Substitutions in a minibinder against an archaeal reverse transcriptase-like protein

Target, a reverse transcriptase-like protein from Archaea (possibly one domain of it): MKIWVDGAGALLEGQKAKSCVVFEDGDVKVTRYDRGTNNEMEYTALLQALSDPRGDSATIYTDSQLLVGQLTKGWKVRAGNLRPLNERAKALLDERKATLIWIPREENRAGKVLEKDK

Starting minibinder, 69 residues: QLFTDKEIDKAIKQFDKDVKRARKNGSDGVLLTVEAPSSRAFFVFLIDLKNAKKEYRMLLDFLEARRPR

Modelled complex:
């Protein structure tokens, strides 16, 4: 299964943070949260994809350099808020035997969904 | 990974607090991070507010399975 993930932080008071997961079968999930930074929401979307039954052996696409760097290239996780997310994502990627792949923003279907979401 | 009774109590209180806030604000979900500093561990719970009762049960089952003997 191919899956696209994207996150958008809450930059202004009153705005919702969002995660988006787009499945190759056409299913789209947008979830809104009271708070969250951009990077927290990128991780959240990934965790949603990995937690779904369709995440088993999936190829998961992200336009986040931080996700790919911290999960597949050994980049250090210095932010305390990201460390638990990173640890859970690593465990799930291994457990589900999923592959995380970087793609340009213009190719990320989940990013296009969030751009149009109100 | 093992949770102390204090860590379990804190996690339950945090779940209640975050869910109440999210519902008041019209959100769909909560990103709950449960810390177990005593075991140098963290767990992340993605809470779907449409199924809050089920999510609460799942959290309780998770914590109970990792309670000290």
């Amino acid at each position: 299964m191919k899956i696209w993930v994207d996150g958008a932080g809450a930059l202004l008071e009153g705005q919702k943070a969002k995660s988006c997961v787009v499945f190759e079968d056409g299913d789209v999930k947008v979830t809104r949260y009271d708070r969250g930074t951009n990077n927290e929401m990128e991780y959240t979307a990934l965790l949603q994809a990995l937690s779904d039954p369709r995440g088993d052996s999936a190829t998961i696409y992200t336009d986040s350099q931080l996700l790919v760097g911290q999960l597949t290239k050994g980049w250090k996780v210095r932010a305390g808020n990201l460390r638990p997310l990173n640890e859970r994502a690593k465990a799930l990627l291994d457990e589900r035997k999923a592959t995380l792949i970087w793609i340009p923003r213009e190719e990320n279907r989940a990013g296009k969904v969030l751009e149009k979401d109100k | 990974q093992l949770f102390t009774d204090k860590e379990i109590d804190k996690a339950i209180k945090q779940f209640d607090k975050d869910v109440k806030r999210a519902r008041k604000n019209g959100s769909d979900g909560v990103l709950l991070t449960v810390e177990a500093p005593s075991s140098r561990a963290f767990f992340v719970f993605l809470i779907d507010l449409k199924n809050a009762k089920k999510e609460y049960r799942m959290l309780l089952d998770f914590l109970e399975a990792r309670r000290p003997r």

The site has two parts. At a largely polar edge, binder Asp28 and Gly29 form backbone hydrogen bonds with target Arg32, while binder Asp18, Arg21, Asn25 and Ser27 gather around target Lys16, Tyr33, Asp34 and Arg35. On a helical face, the binder's strands lay Leu31, Thr33, Phe42, Val44 and Leu46 across target Leu47, Gln48, Pro84 and Leu85.

All structures and effects on binding here are computed predictions, not measurements. Each round alters the template, meaning the best design so far, and is compared with it. Residues belong to the binder unless marked as the target's.

Round 1. V30L with N51A: keep or toss, binding-wise?

Result: Keep; predicted binding improves greatly, and this becomes the template. Position 30 only grazes target Tyr33 before and after, and position 51 has no lasting target contact. Elsewhere, Arg21 comes to rest against target Arg35, which loses its salt bridge to binder Asp18. These contacts do not explain so large a gain.

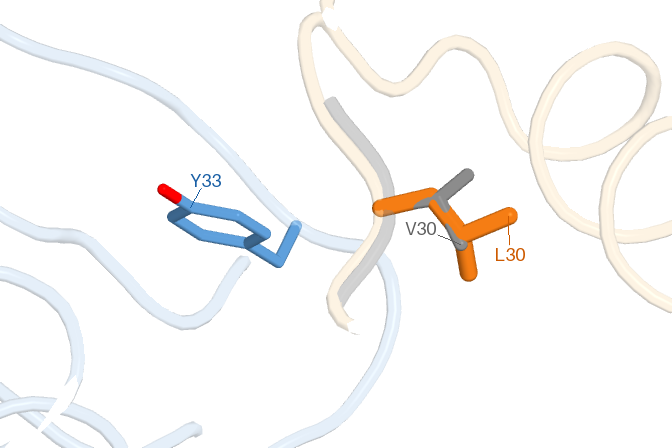
V30L beside target Tyr33, with the old side chain gray, the new one orange and target residues blue. Dashes in these pictures mark polar contacts in a single prediction; only those that persist from model to model count as bonds in the text.

Round 2. Do R21N and S27H together improve, impair or maintain binding?

Result: They likely impair it severely. In the template, Arg21 forms a salt bridge with target Asp34, and Ser27 sits against target Tyr33 while hydrogen bonding to the backbone of target Asp34. The variant cannot be placed reliably, perhaps because it loses the charge pair or crowds the loop with a ring.

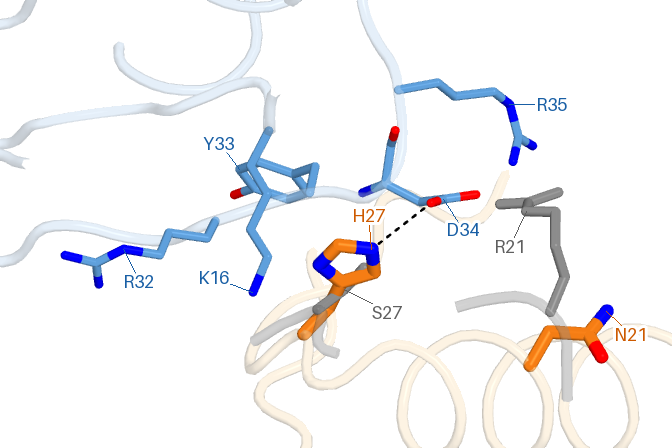
S27H and R21N near target Tyr33, Asp34 and Arg35.

Round 3. With R21Y, G26Y and L31M, would the binder hold the target more firmly?

Result: No, it is predicted to hold far less firmly. No dependable bound arrangement emerges. Tyrosine cannot reproduce the salt bridge from Arg21 to target Asp34, but stiffening the loop at Gly26 or disturbing the fit of Leu31 against target Leu85 could also contribute.

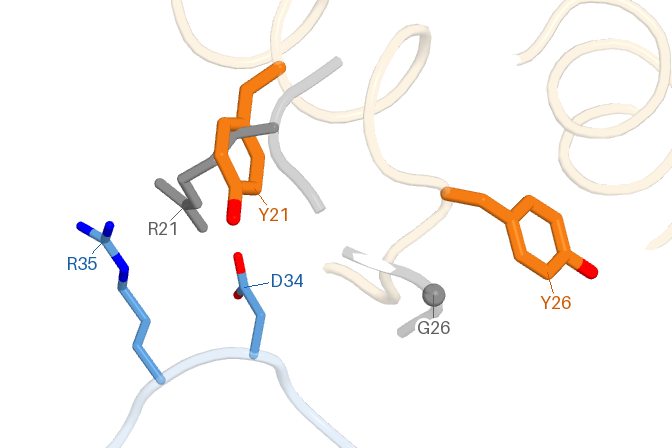
R21Y and G26Y overlaid on the template's pose, with target Asp34 and Arg35.

Round 4. Does binding rise after G26L and L31E?

Result: No, computed binding falls sharply. The binder's position becomes uncertain. Leu31 had made a hydrophobic contact with target Leu85, where burying a carboxylate would probably be costly. Gly26 had only brushed target Lys16, though its flexibility may help the loop turn.

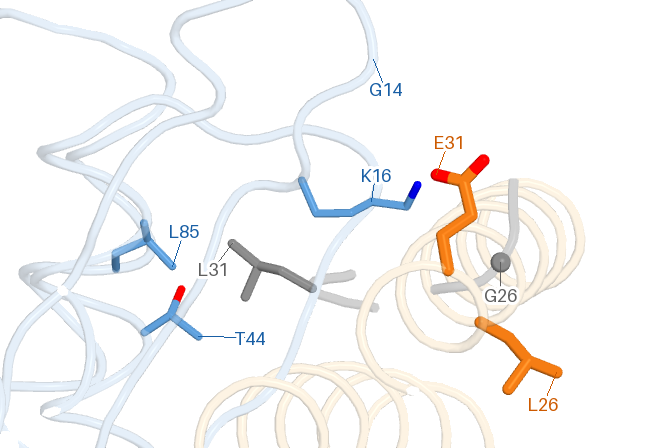
L31E and G26L overlaid on the template's pose, with target Lys16, Thr44 and Leu85.

Round 5. Does the variant carrying N25K and V44W lose or gain affinity?

Result: It loses a great deal of predicted affinity. In the template, Asn25 hydrogen bonds to target Asp34, and Val44 nestles among target Pro84, Leu85 and Arg88. The variant has no trustworthy placement. Tryptophan may be too large for that space, although the two substitutions are not separated here.

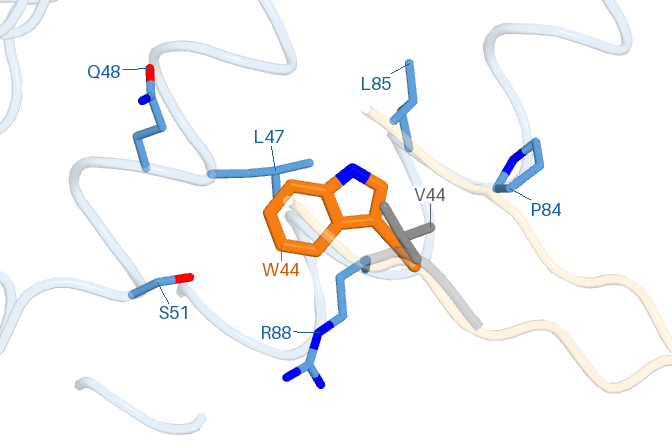
V44W among target Leu47, Pro84, Leu85 and Arg88.

Round 6. Do S27A and L32F make this a weaker binder?

Result: No, a stronger one by prediction, and both enter the template. Ala27 gives up serine's hydrogen bond to the backbone of target Asp34 and rests against both that residue and target Tyr33, suggesting that a close fit matters more than the hydroxyl. Position 32 makes no steady contact either way, so any contribution is presumably through the binder's fold.

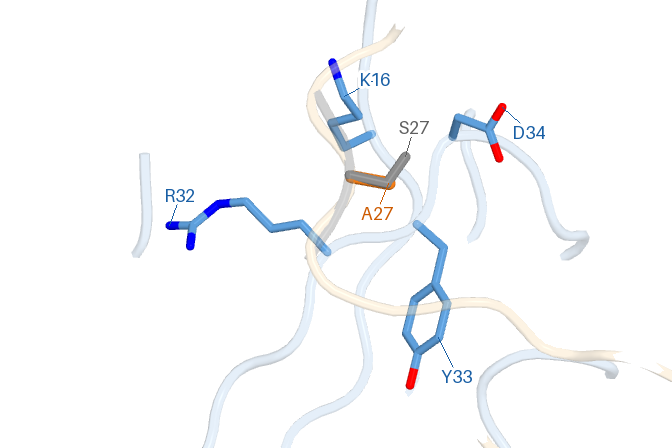
S27A beside target Tyr33 and Asp34.

Round 7. F42Y with K54R: keep or toss?

Result: Either; predicted binding is about the same, and the template stays as it is. Phe42 lies against target Arg83, Pro84 and Glu87, and tyrosine retains the last two, so the extra hydroxyl seems tolerated. Position 54 has no regular contact with the target as lysine or arginine.

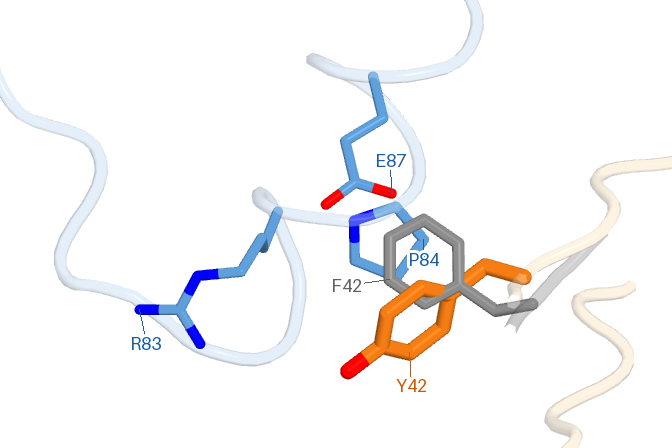
F42Y with target Arg83, Pro84 and Glu87.

Round 8. Do N25D, F42I and V44A improve, impair or maintain binding?

Result: They likely impair it greatly. Asp25 keeps the backbone hydrogen bond to target Lys16 but trades the hydrogen bond to target Asp34 for a close approach of two negative charges. Ile42 no longer reaches target Arg83 or Glu87, and Ala44 misses target Arg88. Repulsion and thinner packing are both plausible causes.

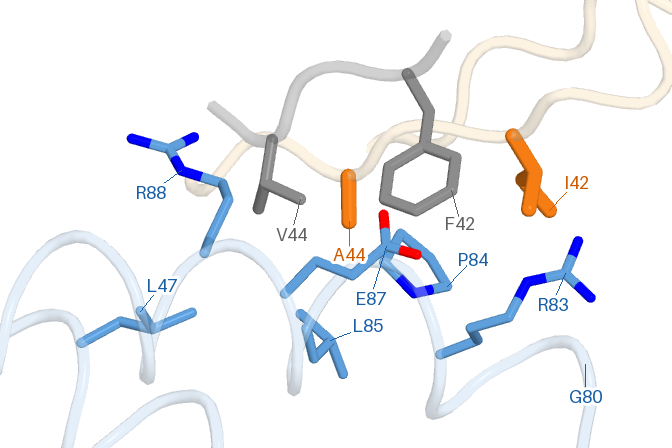
V44A and F42I near target Arg83, Pro84, Leu85, Glu87 and Arg88.

Round 9. Given D28R and F42E, would the binder grip more firmly?

Result: No, the modelled grip is far weaker. The variant finds no convincing position. Asp28 had formed a salt bridge with target Arg32, and Phe42 had touched target Glu87, so each substitution would put a charge near a like charge, which may explain the loss.

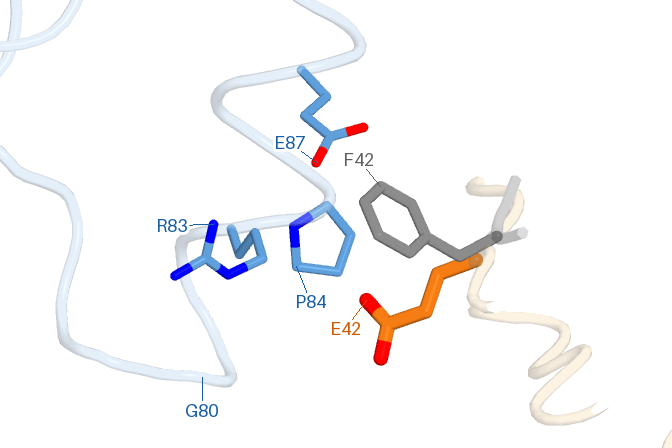
F42E overlaid on the template's pose, with target Arg83, Pro84 and Glu87.

Round 10. Does binding rise after N25K, L30V and F42G?

Result: No, it is predicted to fall. Lys25 still leans on target Asp34 but lacks asparagine's hydrogen bond to it, and no salt bridge appears. Gly42, without a side chain, scarcely reaches target Pro84 and Glu87. Val30 grazes target Tyr33 as leucine does, while undoing part of round 1. Any of the three could contribute.

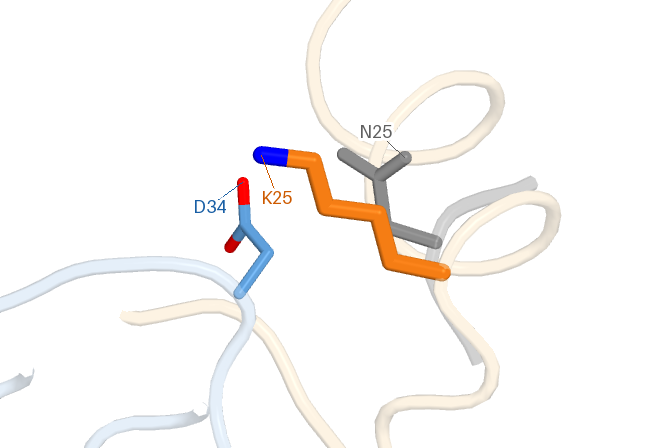
N25K beside target Asp34.

Round 11. Is affinity lost or gained with R21I and D28F?

Result: Much of the computed affinity is lost. Hydrophobic side chains replace the salt-bridge partners of target Asp34 and Arg32, and no reliable complex forms in the model. This charged edge probably offers them little in return.

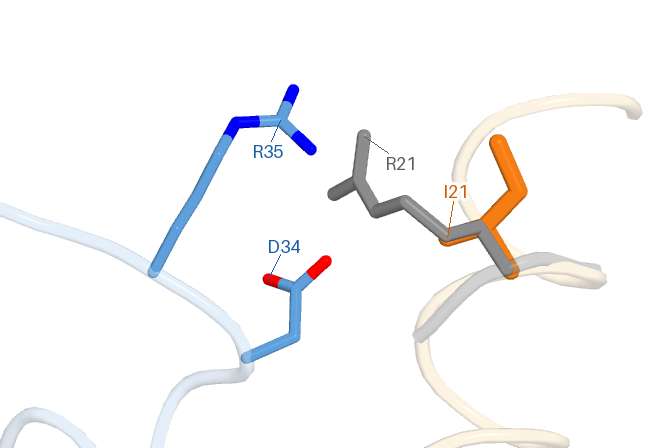
R21I near target Asp34 and Arg35.

Round 12. Do L30W and L31V make this a weaker binder?

Result: Yes, far weaker by prediction. Despite its size, Trp30 still only skims target Tyr33, while Val31 touches target Thr44 instead of target Leu85. Val44 also leaves target Leu85, and Gly29 loses its backbone hydrogen bond with target Arg32. The strand appears to sit less well, affecting both parts of the site.

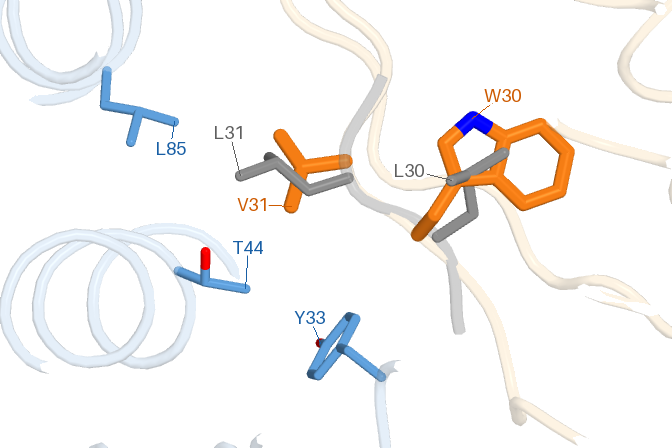
L31V and L30W with target Tyr33, Thr44 and Leu85.

Round 13. L30W with V44F: keep or toss?

Result: Toss; expected binding worsens greatly. The binder has no well-defined placement. As in round 5, an aromatic ring may overfill the space among target Pro84, Leu85 and Arg88. However, L30W also accompanies the loss in round 12, so the blame cannot be assigned.

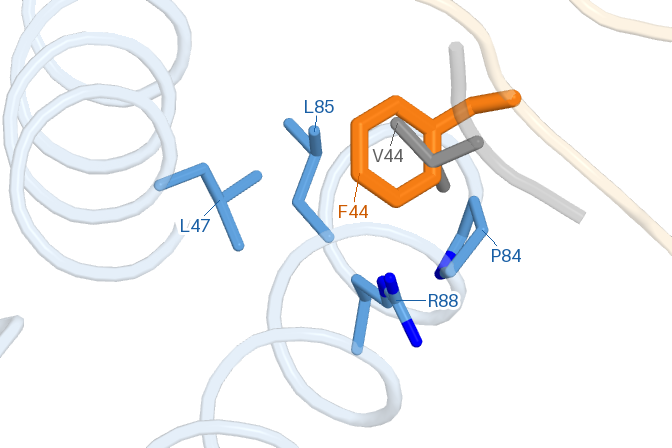
V44F among target Leu47, Pro84, Leu85 and Arg88.

Round 14. Do F3L, T33I and F42Y improve, impair or maintain binding?

Result: They likely improve it, and all three join the template. Ile33 keeps threonine's contact with target Pro84, and its nonpolar side chain may suit the proline ring better. Tyr42 now rests on that proline alone, Val44 loses touch with target Leu85, and position 3 still makes no steady contact. The flat outcome with F42Y in round 7 points toward T33I or F3L, without isolating either.

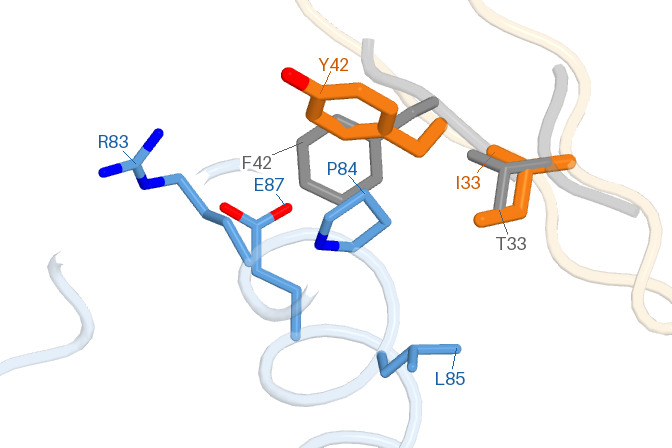
F42Y and T33I with target Arg83, Pro84, Leu85 and Glu87.

Round 15. With R21K and D28K, would the binder hold on more firmly?

Result: No, far less firmly in the prediction. Lys21 stays positive yet hardly reaches target Asp34, and Lys28 keeps the backbone hydrogen bond with target Arg32 but loses the salt bridge. Asn25 also loses its hydrogen bond to target Asp34. A restored salt bridge from Asp18 to target Arg35 apparently cannot compensate.

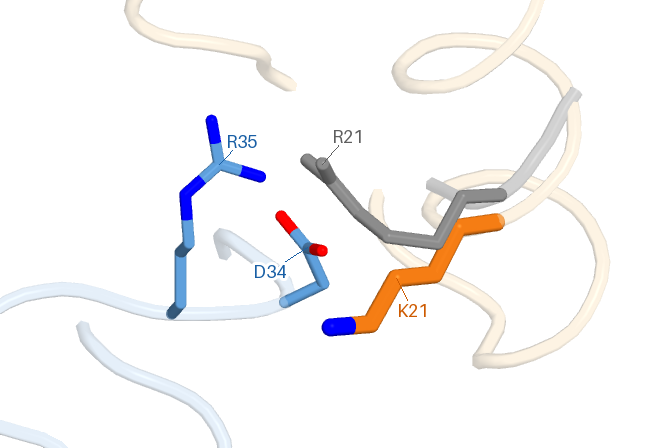
R21K near target Asp34 and Arg35.

Round 16. Does binding rise after G26P, A27L and I33V?

Result: No, modelled binding drops steeply. The variant cannot be positioned with confidence. Proline restricts the backbone where glycine left it free, leucine may crowd alanine's spot against target Tyr33 and Asp34, and valine offers less surface to target Pro84. Their separate effects are unknown.

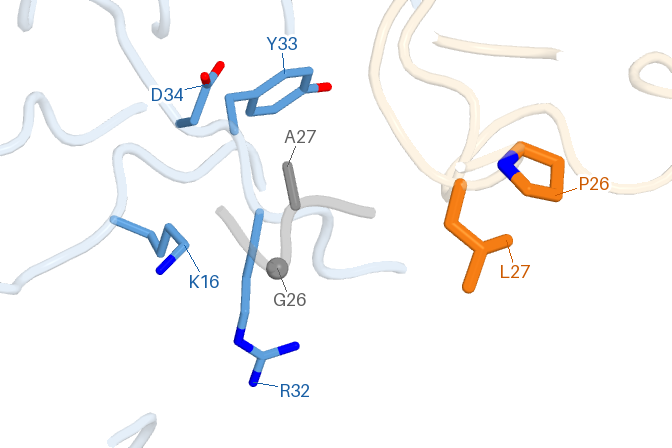
A27L and G26P overlaid on the template's pose, with target Lys16, Arg32, Tyr33 and Asp34.

Round 17. Does the variant with G26M and L46Y lose or gain affinity?

Result: It loses predicted affinity heavily. Met26 brushes target Lys16 as glycine does, and Tyr46 keeps leucine's contacts with target Leu47 and Gln48, even adding a hydrogen bond to the latter's backbone. The contacts do not account for the loss; loop strain or the ring's bulk might.

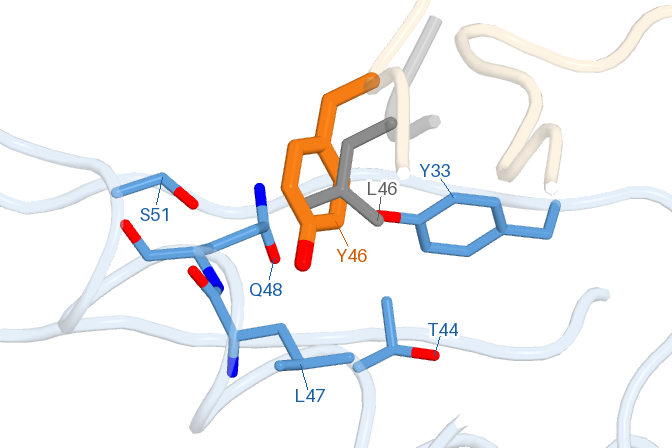
L46Y near target Thr44, Leu47, Gln48 and Ser51.

Round 18. Do R21W and G29K make this a weaker binder?

Result: Yes, it is expected to be much weaker. No credible bound position remains. Tryptophan removes the charge that pairs with target Asp34, and a long side chain at position 29 may obstruct the close backbone approach to target Arg32.

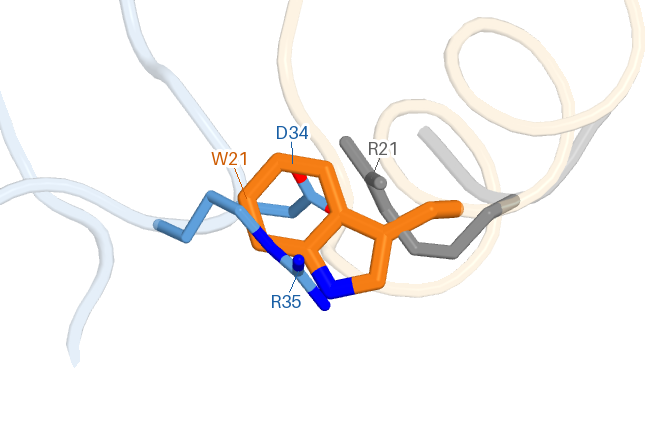
R21W overlaid on the template's pose, with target Asp34 and Arg35.

Round 19. R21A, L31M and Y42E: keep or toss?

Result: Toss; predicted binding is far worse. Ala21 loses the salt bridge to target Asp34, and Ala27 slips off that residue too. Met31 still meets target Leu85 and Glu42 still meets target Pro84, but Ile33 parts from the proline. The missing salt bridge is a plausible cause, as is the loss of the ring at position 42.

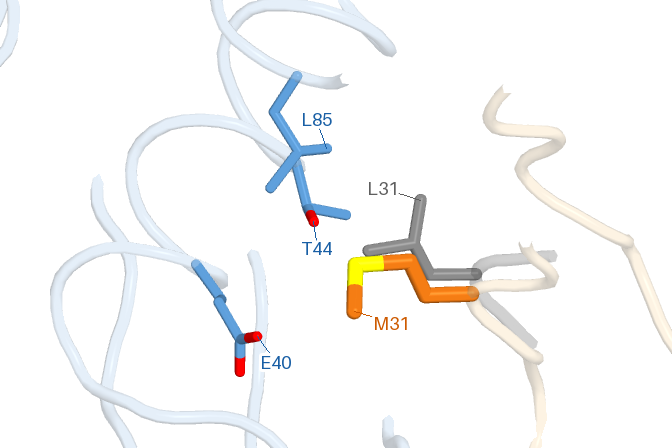
L31M with target Glu40, Thr44 and Leu85.

The best design overall comes from round 14 and carries F3L, S27A, V30L, L32F, T33I, F42Y and N51A. It is predicted to bind far better than the starting design, with a confidently modelled interface.

Final sequence: QLLTDKEIDKAIKQFDKDVKRARKNGADGLLFIVEAPSSRAYFVFLIDLKAAKKEYRMLLDFLEARRPR

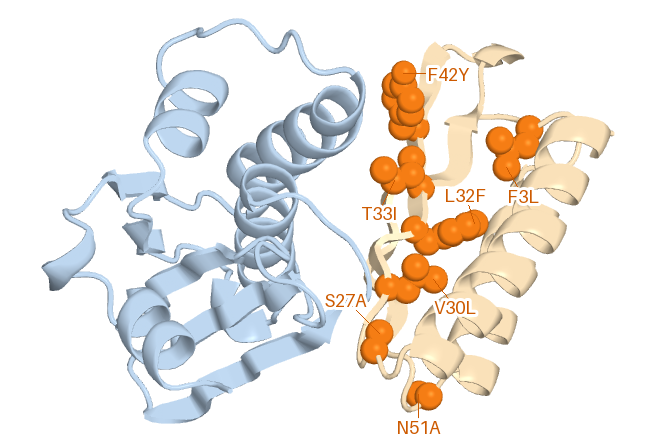
The whole final complex, with the target pale blue, the binder pale orange and side chains that differ from the start as orange spheres.

What does this target want from a binder? Every round combines substitutions, so preferences at single positions are inferences. At the polar edge, the predictions favor Arg21 and Asn25 as salt-bridge and hydrogen-bond partners for target Asp34, and an acidic Asp28 opposite target Arg32. They favor small residues nearby: Gly26 in the loop, Ala27 against target Tyr33, and Gly29, which joins Asp28 in backbone bonding to target Arg32.

On the helical face, the predictions favor moderately sized aliphatic side chains: Leu31 on target Leu85, Ile33 on target Pro84, Val44 on target Pro84 and Arg88, and Leu46 on target Leu47 and Gln48. Phenylalanine or tyrosine at position 42 adds a ring against target Pro84. Leu3, Leu30, Phe32 and Ala51 come with predicted gains despite little or no target contact.

The predictions argue against replacing Arg21, even with lysine, and against a positive charge at position 28 or a negative one at 25, 31 or 42. They also disfavor bulky residues at positions 26, 27 and 29, aromatic rings at 28, 30, 44 and 46, and removing the ring at 42.